A tyrosine sits in a loop of bacterial glutaredoxin, just ahead of the Cys-x-x-Cys motif typical of this family of redox proteins. That ring and the helix that follows it form the site for an 86-residue minibinder.

The target sequence is: MSADVLLYRTPYCSYCTRARLLLEEKGVAFREVDVSRDLALRAWLREATGRHTVPQIFINGKPIGGYDDLARLDREGTLDRLLAEPPG

The starting binder is: SKLKLFVRRFLKLAPDASKDLVGMVEFLYEYSKKKYVESNDSKKTKKRKIRRFIKRQVELANKGDPEEAEKERKIFLKVFLKIHLN

Here is the predicted structure of the unmutated complex.
């Protein structure tokens, strides 16, 4: 079983593309959600993460942050562990 | 720099490109340079891999207008293939 991964993004977002390519290089399944036309979803993201920016990554329902956070976890070796944990 | 020249050439073909789109073009230039251009593949294989990569990136950009997306794909491919491989 692999983690439940969500990537919140907009079109042509440089850091969103960086995050997606990092996740693809890990070989994990993930879902992408385009927030560009959904003000309520953007407001929810701000409350859930404390940030108004994209990308926002969730692993097993927990907010990881943006690309810089994802990349840091990868450099530390923590990301592979998080991605191997099943949801729930 | 080579990145600045690449972006300038892209902007000649797409002068109304948003700041977000330009940022993505800059990132894709550096990513594809490291992943494909600097690989040990033949020139023909590099072109094929870069074409497939760029096509996917354009398809993932949710513009909502298929004609505009196809126009952008052609510009990306023209700039990436001519500058990276020539």
């Amino acid at each position: 079983m692999s983690a439940d991964v969500l990537l919140y993004r907009t079109p042509y977002c440089s850091y969103c593309t960086r995050a997606r390519l990092l996740l693809e290089e890990k070989g994990v399944a993930f879902r992408e959600v385009d927030v560009s036309r959904d003000l309520a979803l953007r407001a929810w993201l701000r409350e859930a993460t404390g940030r108004h920016t994209v990308p926002q990554i969730f692993i097993n329902g927990k907010p990881i942050g943006g690309y810089d956070d994802l990349a840091r976890l990868d450099r530390e070796g923590t990301l592979d562990r998080l991605l191997a944990e099943p949801p729930g | 720099s080579k990145l600045k020249l690449f972006v300038r050439r892209f902007l000649k073909l797409a002068p109304d490109a948003s700041k977000d789109l330009v940022g993505m073009v800059e990132f894709l230039y550096e990513y594809s340079k490291k992943k494909y251009v600097e690989s040990n593949d033949s020139k023909k294989t590099k072109k094929r891999k870069i074409r497939r990569f760029i096509k996917r990136q354009v398809e993932l950009a949710n513009k909502g207008d298929p004609e505009e997306a196809e126009k952008e794909r052609k510009i990306f491919l023209k700039v990436f293939l001519k500058i990276h491989l020539n």

All structures here are computed, and the effect of each replacement is inferred from the predicted interface rather than measured. Each variant is built on and compared with the template, meaning the best design so far. At the outset, the binder's second, third and fourth helices meet target Tyr12, while the second and third also lie against the target helix from Thr17 to Glu25.

What happens when binder Leu21, in the second helix, changes to Glu? The modelled interaction gets weaker. The leucine rests against target Tyr12, whereas the glutamate variant cannot be placed reliably on the target. A charge is probably a poor substitute for hydrocarbon beside this ring.

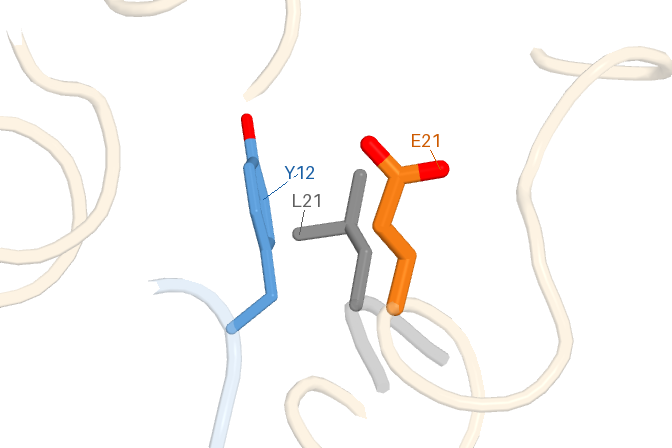
Binder Leu21 to Glu beside target Tyr12, with the old side chain gray, the new one orange and the target blue. Here and below, any dashes link polar atoms that lie close in one sampled model; some don't hold up in repeat predictions, and the text doesn't count them.

How about its neighbor, Asp20 to Leu? This variant is predicted to bind worse. The aspartate also lies against target Tyr12, and with leucine the binder's position becomes uncertain. Being near an aromatic ring does not necessarily make a position suit a greasy side chain.

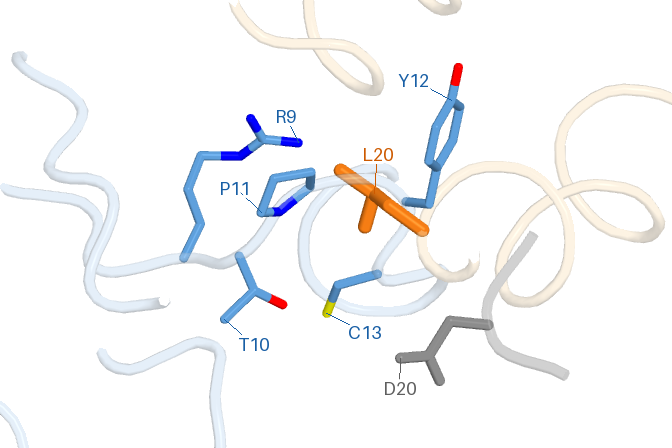
Binder Asp20 to Leu, overlaid on the earlier pose, with target Arg9 through Cys13.

What does reversing that charge, Asp20 to Lys, do? Predicted binding hardly changes, so the template keeps Asp20. Lysine only grazes target Tyr12, while binder Met24 picks up contact with target Thr17. Taken with the leucine result, this suggests that polarity matters more here than the sign of the charge.

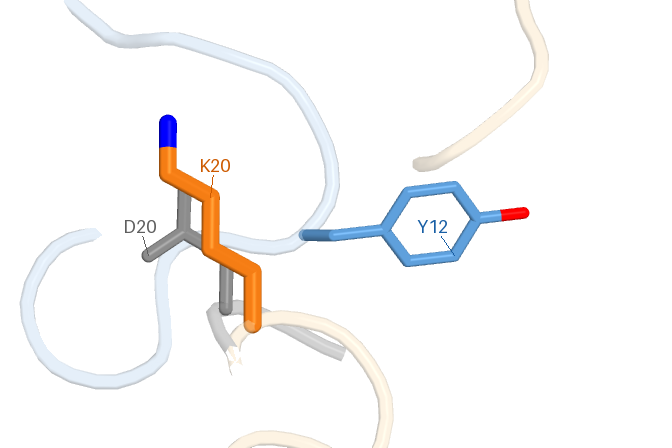
Binder Asp20 to Lys beside target Tyr12.

In the third helix, how does Phe53 to Tyr fare? The modelled interaction weakens. Phenylalanine sits against target Leu21, and the variant has no dependable docking arrangement. Tyrosine adds only a hydroxyl, which may be costly to shield from water in a nonpolar contact.

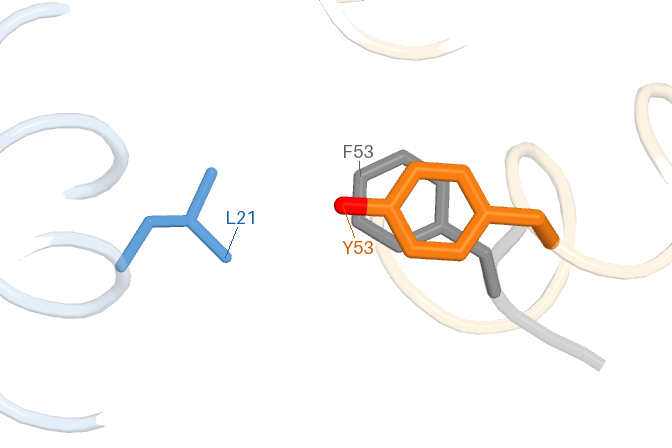
Binder Phe53 to Tyr beside target Leu21.

What about Met24 to Arg, in the binder's second helix? The prediction is for worse binding. Methionine leans on target Tyr12, but with arginine no well-defined complex emerges. A long, charged side chain may be hard to accommodate here.

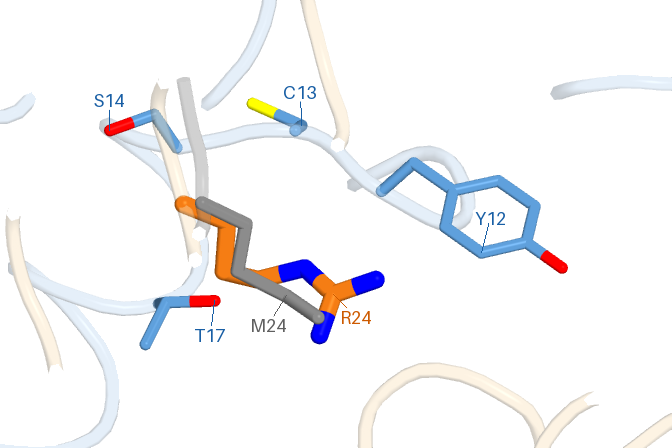
Binder Met24 to Arg with target Tyr12, Cys13, Ser14 and Thr17.

Farther along that helix, what comes of Phe27 to Gln together with Tyr31 to Met? The pair weakens the modelled interaction. In the template, Phe27 covers target Thr17, Arg18 and Leu21, while Tyr31 touches target Leu21 and hydrogen-bonds to target Glu25. The variant's placement is unreliable. Losing the broad rings is a plausible cause, though their effects cannot be separated.

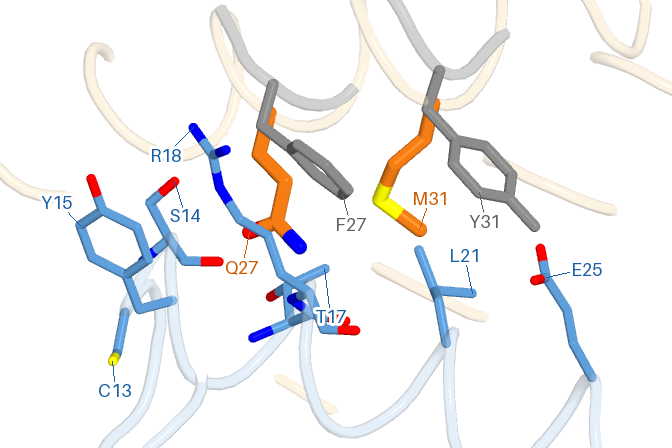
Binder Phe27 to Gln and Tyr31 to Met, overlaid on the earlier pose, near target Thr17, Arg18, Leu21 and Glu25.

And Lys35 to Gln in the second helix, combined with Gln57 to Arg in the third? The variant is expected to bind worse. Lys35 only brushes target Glu25, whereas Gln57 hydrogen-bonds to target Arg20. Facing arginines could repel, but with paired replacements and no trustworthy model of the new complex, that remains a guess.

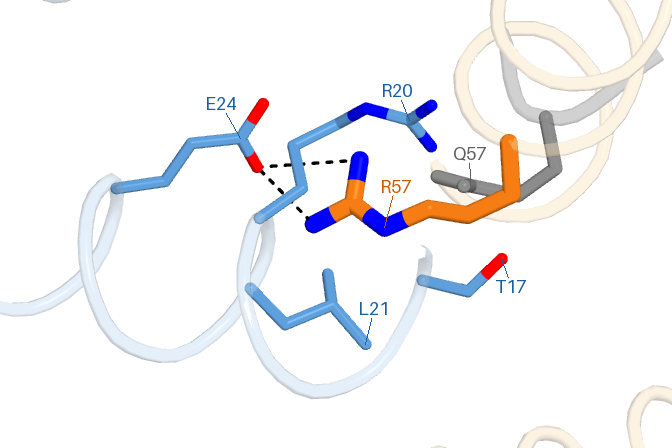
Binder Gln57 to Arg with target Thr17, Arg20, Leu21 and Glu24.

What does Val58 to Met do in the third helix? The modelled interaction gets stronger, and this variant becomes the template. Valine has no consistent contact with the target, while the longer methionine reaches target Tyr12. Binder Met24 also gains contact with target Thr17. The added packing apparently outweighs a lost hydrogen bond between binder Tyr31 and target Glu25.

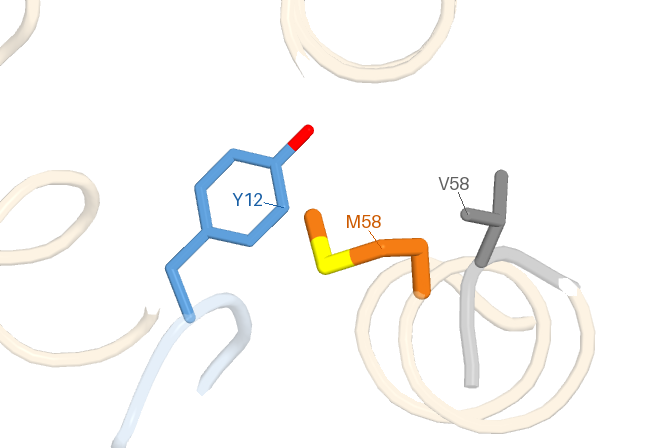
Binder Val58 to Met beside target Tyr12.

How does Met24 to Leu fare alongside Glu67 to Lys, in the fourth helix? The variant is predicted to bind better, and both replacements join the template. Leucine touches target Tyr12, Ser14 and Thr17, just as methionine does. Neither residue at binder position 67 steadily engages the target, and binder Met58 loses its contact with Tyr12. The contacts do not explain the gain, and neither replacement can claim it alone.

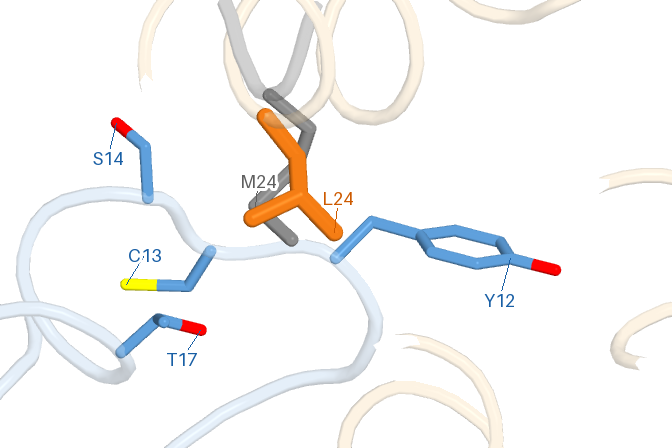
Binder Met24 to Leu with target Tyr12, Cys13, Ser14 and Thr17.

What follows from Leu24 to Tyr, plus Arg56 to Met in the third helix? The modelled interaction gets much weaker. Tyrosine keeps leucine's partners, reaches target Cys13 and hydrogen-bonds to target Thr17. However, methionine gives up Arg56's salt bridge with target Glu24, and binder Phe27 trades target Leu21 for Ser14. The missing bridge, crowding by the new ring, or both could be responsible.

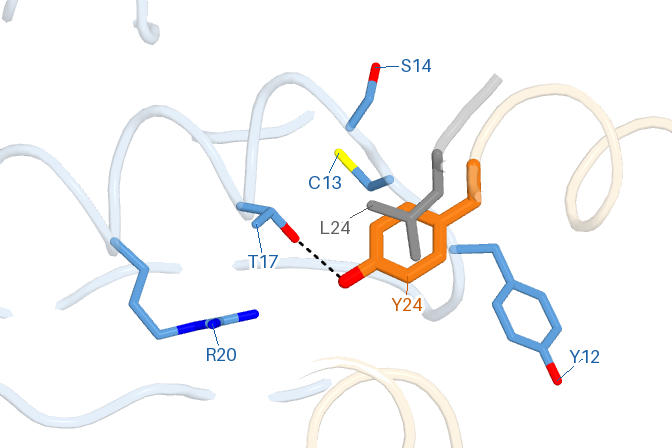
Binder Leu24 to Tyr with target Tyr12, Cys13, Ser14, Thr17 and Arg20.

At the end of the third helix, what about Ala61 to Gly? Predicted binding is far worse. Alanine nestles against target Tyr12, and their backbones share a hydrogen bond, while glycine merely skims target Pro11 and Tyr12. Binder Asn62 loses its hydrogen bond to Tyr12, and binder Leu60 leaves target Arg20. Glycine's flexibility and missing methyl group probably loosen this whole stretch.

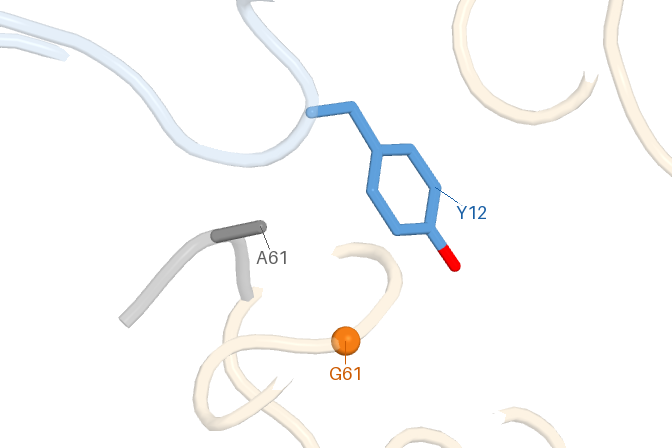
Binder Ala61 to Gly beside target Tyr12, with the old binder overlaid on the new pose.

What is the effect of Glu72 to Tyr, in the fourth helix? It strengthens the modelled interaction and enters the template. The new ring still touches target Tyr12, though glutamate's hydrogen bond is gone. Binder Glu68 now contacts and hydrogen-bonds to Tyr12, and binder Asn62 reaches target Pro11, while binder Leu24 lets go of target Ser14. The benefit may come from how the neighbors settle around the target loop.

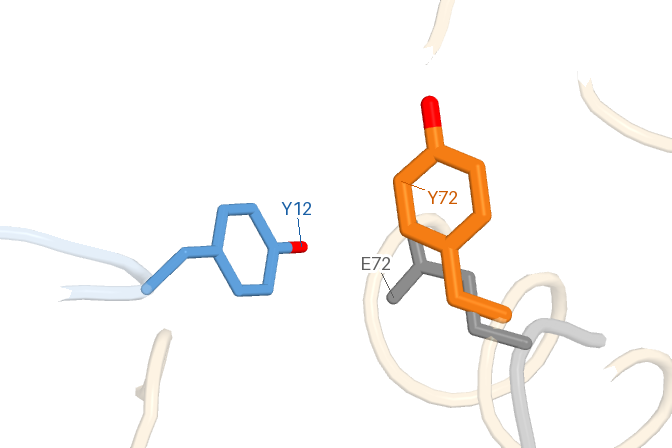
Binder Glu72 to Tyr beside target Tyr12.

In the loop after the third helix, how does Asn62 to Leu turn out? The variant is predicted to bind much worse. Asparagine touches target Pro11 and Tyr12 and hydrogen-bonds to the latter, but leucine retains only the Tyr12 packing. Binder Ala61 also loses its hold on Tyr12, backbone bond included. The side chains are similar in size, so the polar amide seems to be what organizes this corner.

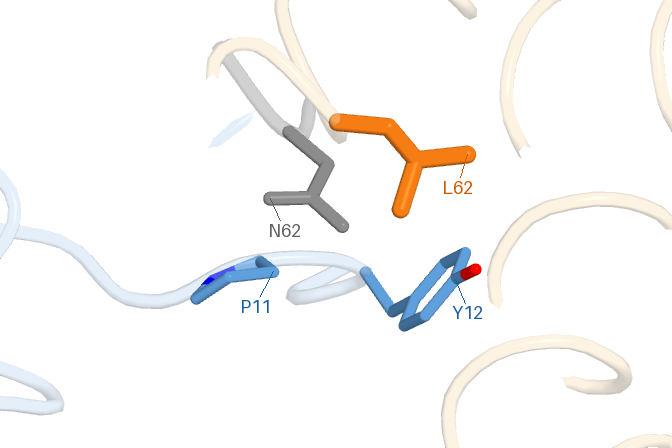
Binder Asn62 to Leu with target Pro11 and Tyr12.

Back in the third helix, what does Phe53 to Leu do? The modelled interaction stays about level, and the template retains Phe53. The smaller side chain scarcely reaches target Leu21, but binder Gln57 now touches that residue, perhaps compensating. Given the earlier tyrosine result, being nonpolar may count for more here than being aromatic.

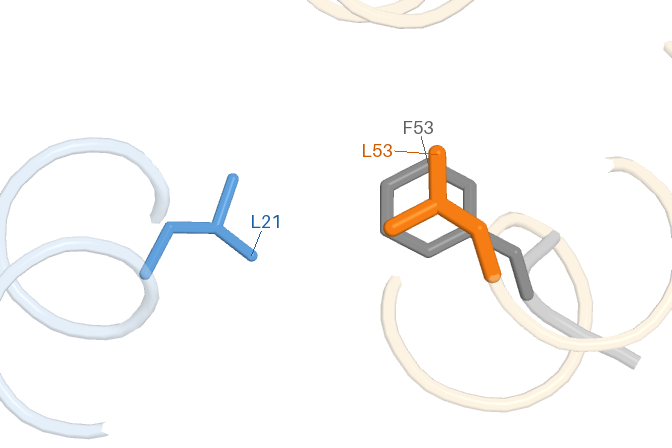
Binder Phe53 to Leu beside target Leu21.

How about Phe27 to Asn, on its own in the second helix? Much worse binding is predicted. Phenylalanine spans target Thr17, Arg18 and Leu21, whereas asparagine reaches only Arg18. A short, polar group presumably cannot cover this face of the target helix as the ring does.

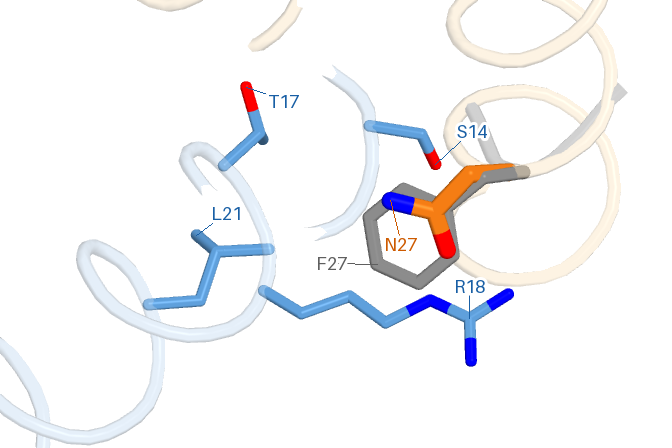
Binder Phe27 to Asn with target Ser14, Thr17, Arg18 and Leu21.

What happens with Glu68 to Leu, in the fourth helix? The modelled interaction gets weaker. Leucine cannot make glutamate's hydrogen bond to target Tyr12 and hardly meets the ring. Binder Ala61's backbone bond, Tyr72's packing against Tyr12 and Asn62's contact with target Pro11 vanish too, suggesting that these interactions support one another.

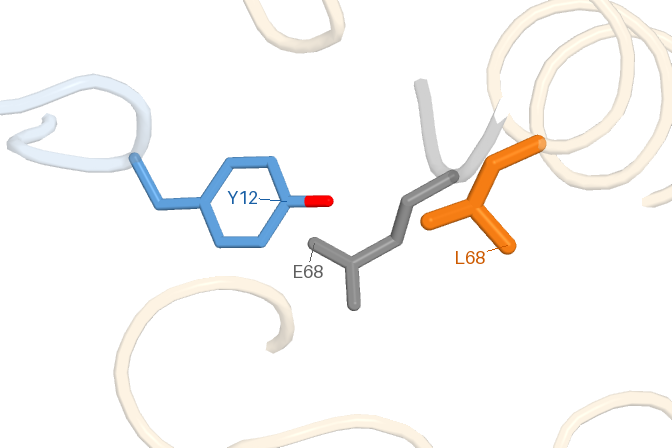
Binder Glu68 to Leu beside target Tyr12.

The best design overall carries Met24 to Leu, Val58 to Met, Glu67 to Lys and Glu72 to Tyr. Its interface is modelled with confidence, and it is predicted to bind far better than the starting binder.

Its sequence is: SKLKLFVRRFLKLAPDASKDLVGLVEFLYEYSKKKYVESNDSKKTKKRKIRRFIKRQMELANKGDPKEAEKYRKIFLKVFLKIHLN

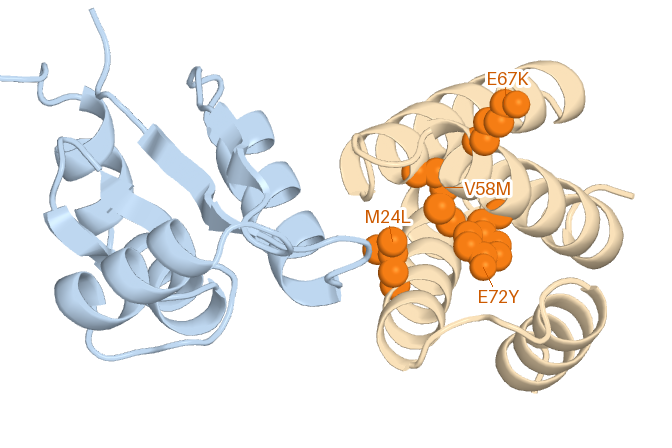
The whole final complex, with the target pale blue, the binder pale orange and side chains that differ from the start as orange spheres.

The predictions favor a binder that surrounds target Tyr12 with both packing and hydrogen bonds. Binder Leu21, Leu24 and Tyr72 supply packing, Ala61 adds a close fit and a backbone bond, and Asn62 and Glu68 provide polar partners. Binder position 20 accepts either charge.

Along the target helix, they favor a broad ring at binder position 27 and a nonpolar side chain at 53, both facing target Leu21. Binder Tyr31, Arg56 and Gln57, which meet target Leu21, Glu24 and Arg20 respectively, seem worth keeping, although each is tested only in a pair. The predictions argue against a charge at binder position 21 or 24, a small polar residue at 27, a hydroxyl at 53, glycine at 61, and leucine in place of the polar residues at 20, 62 and 68.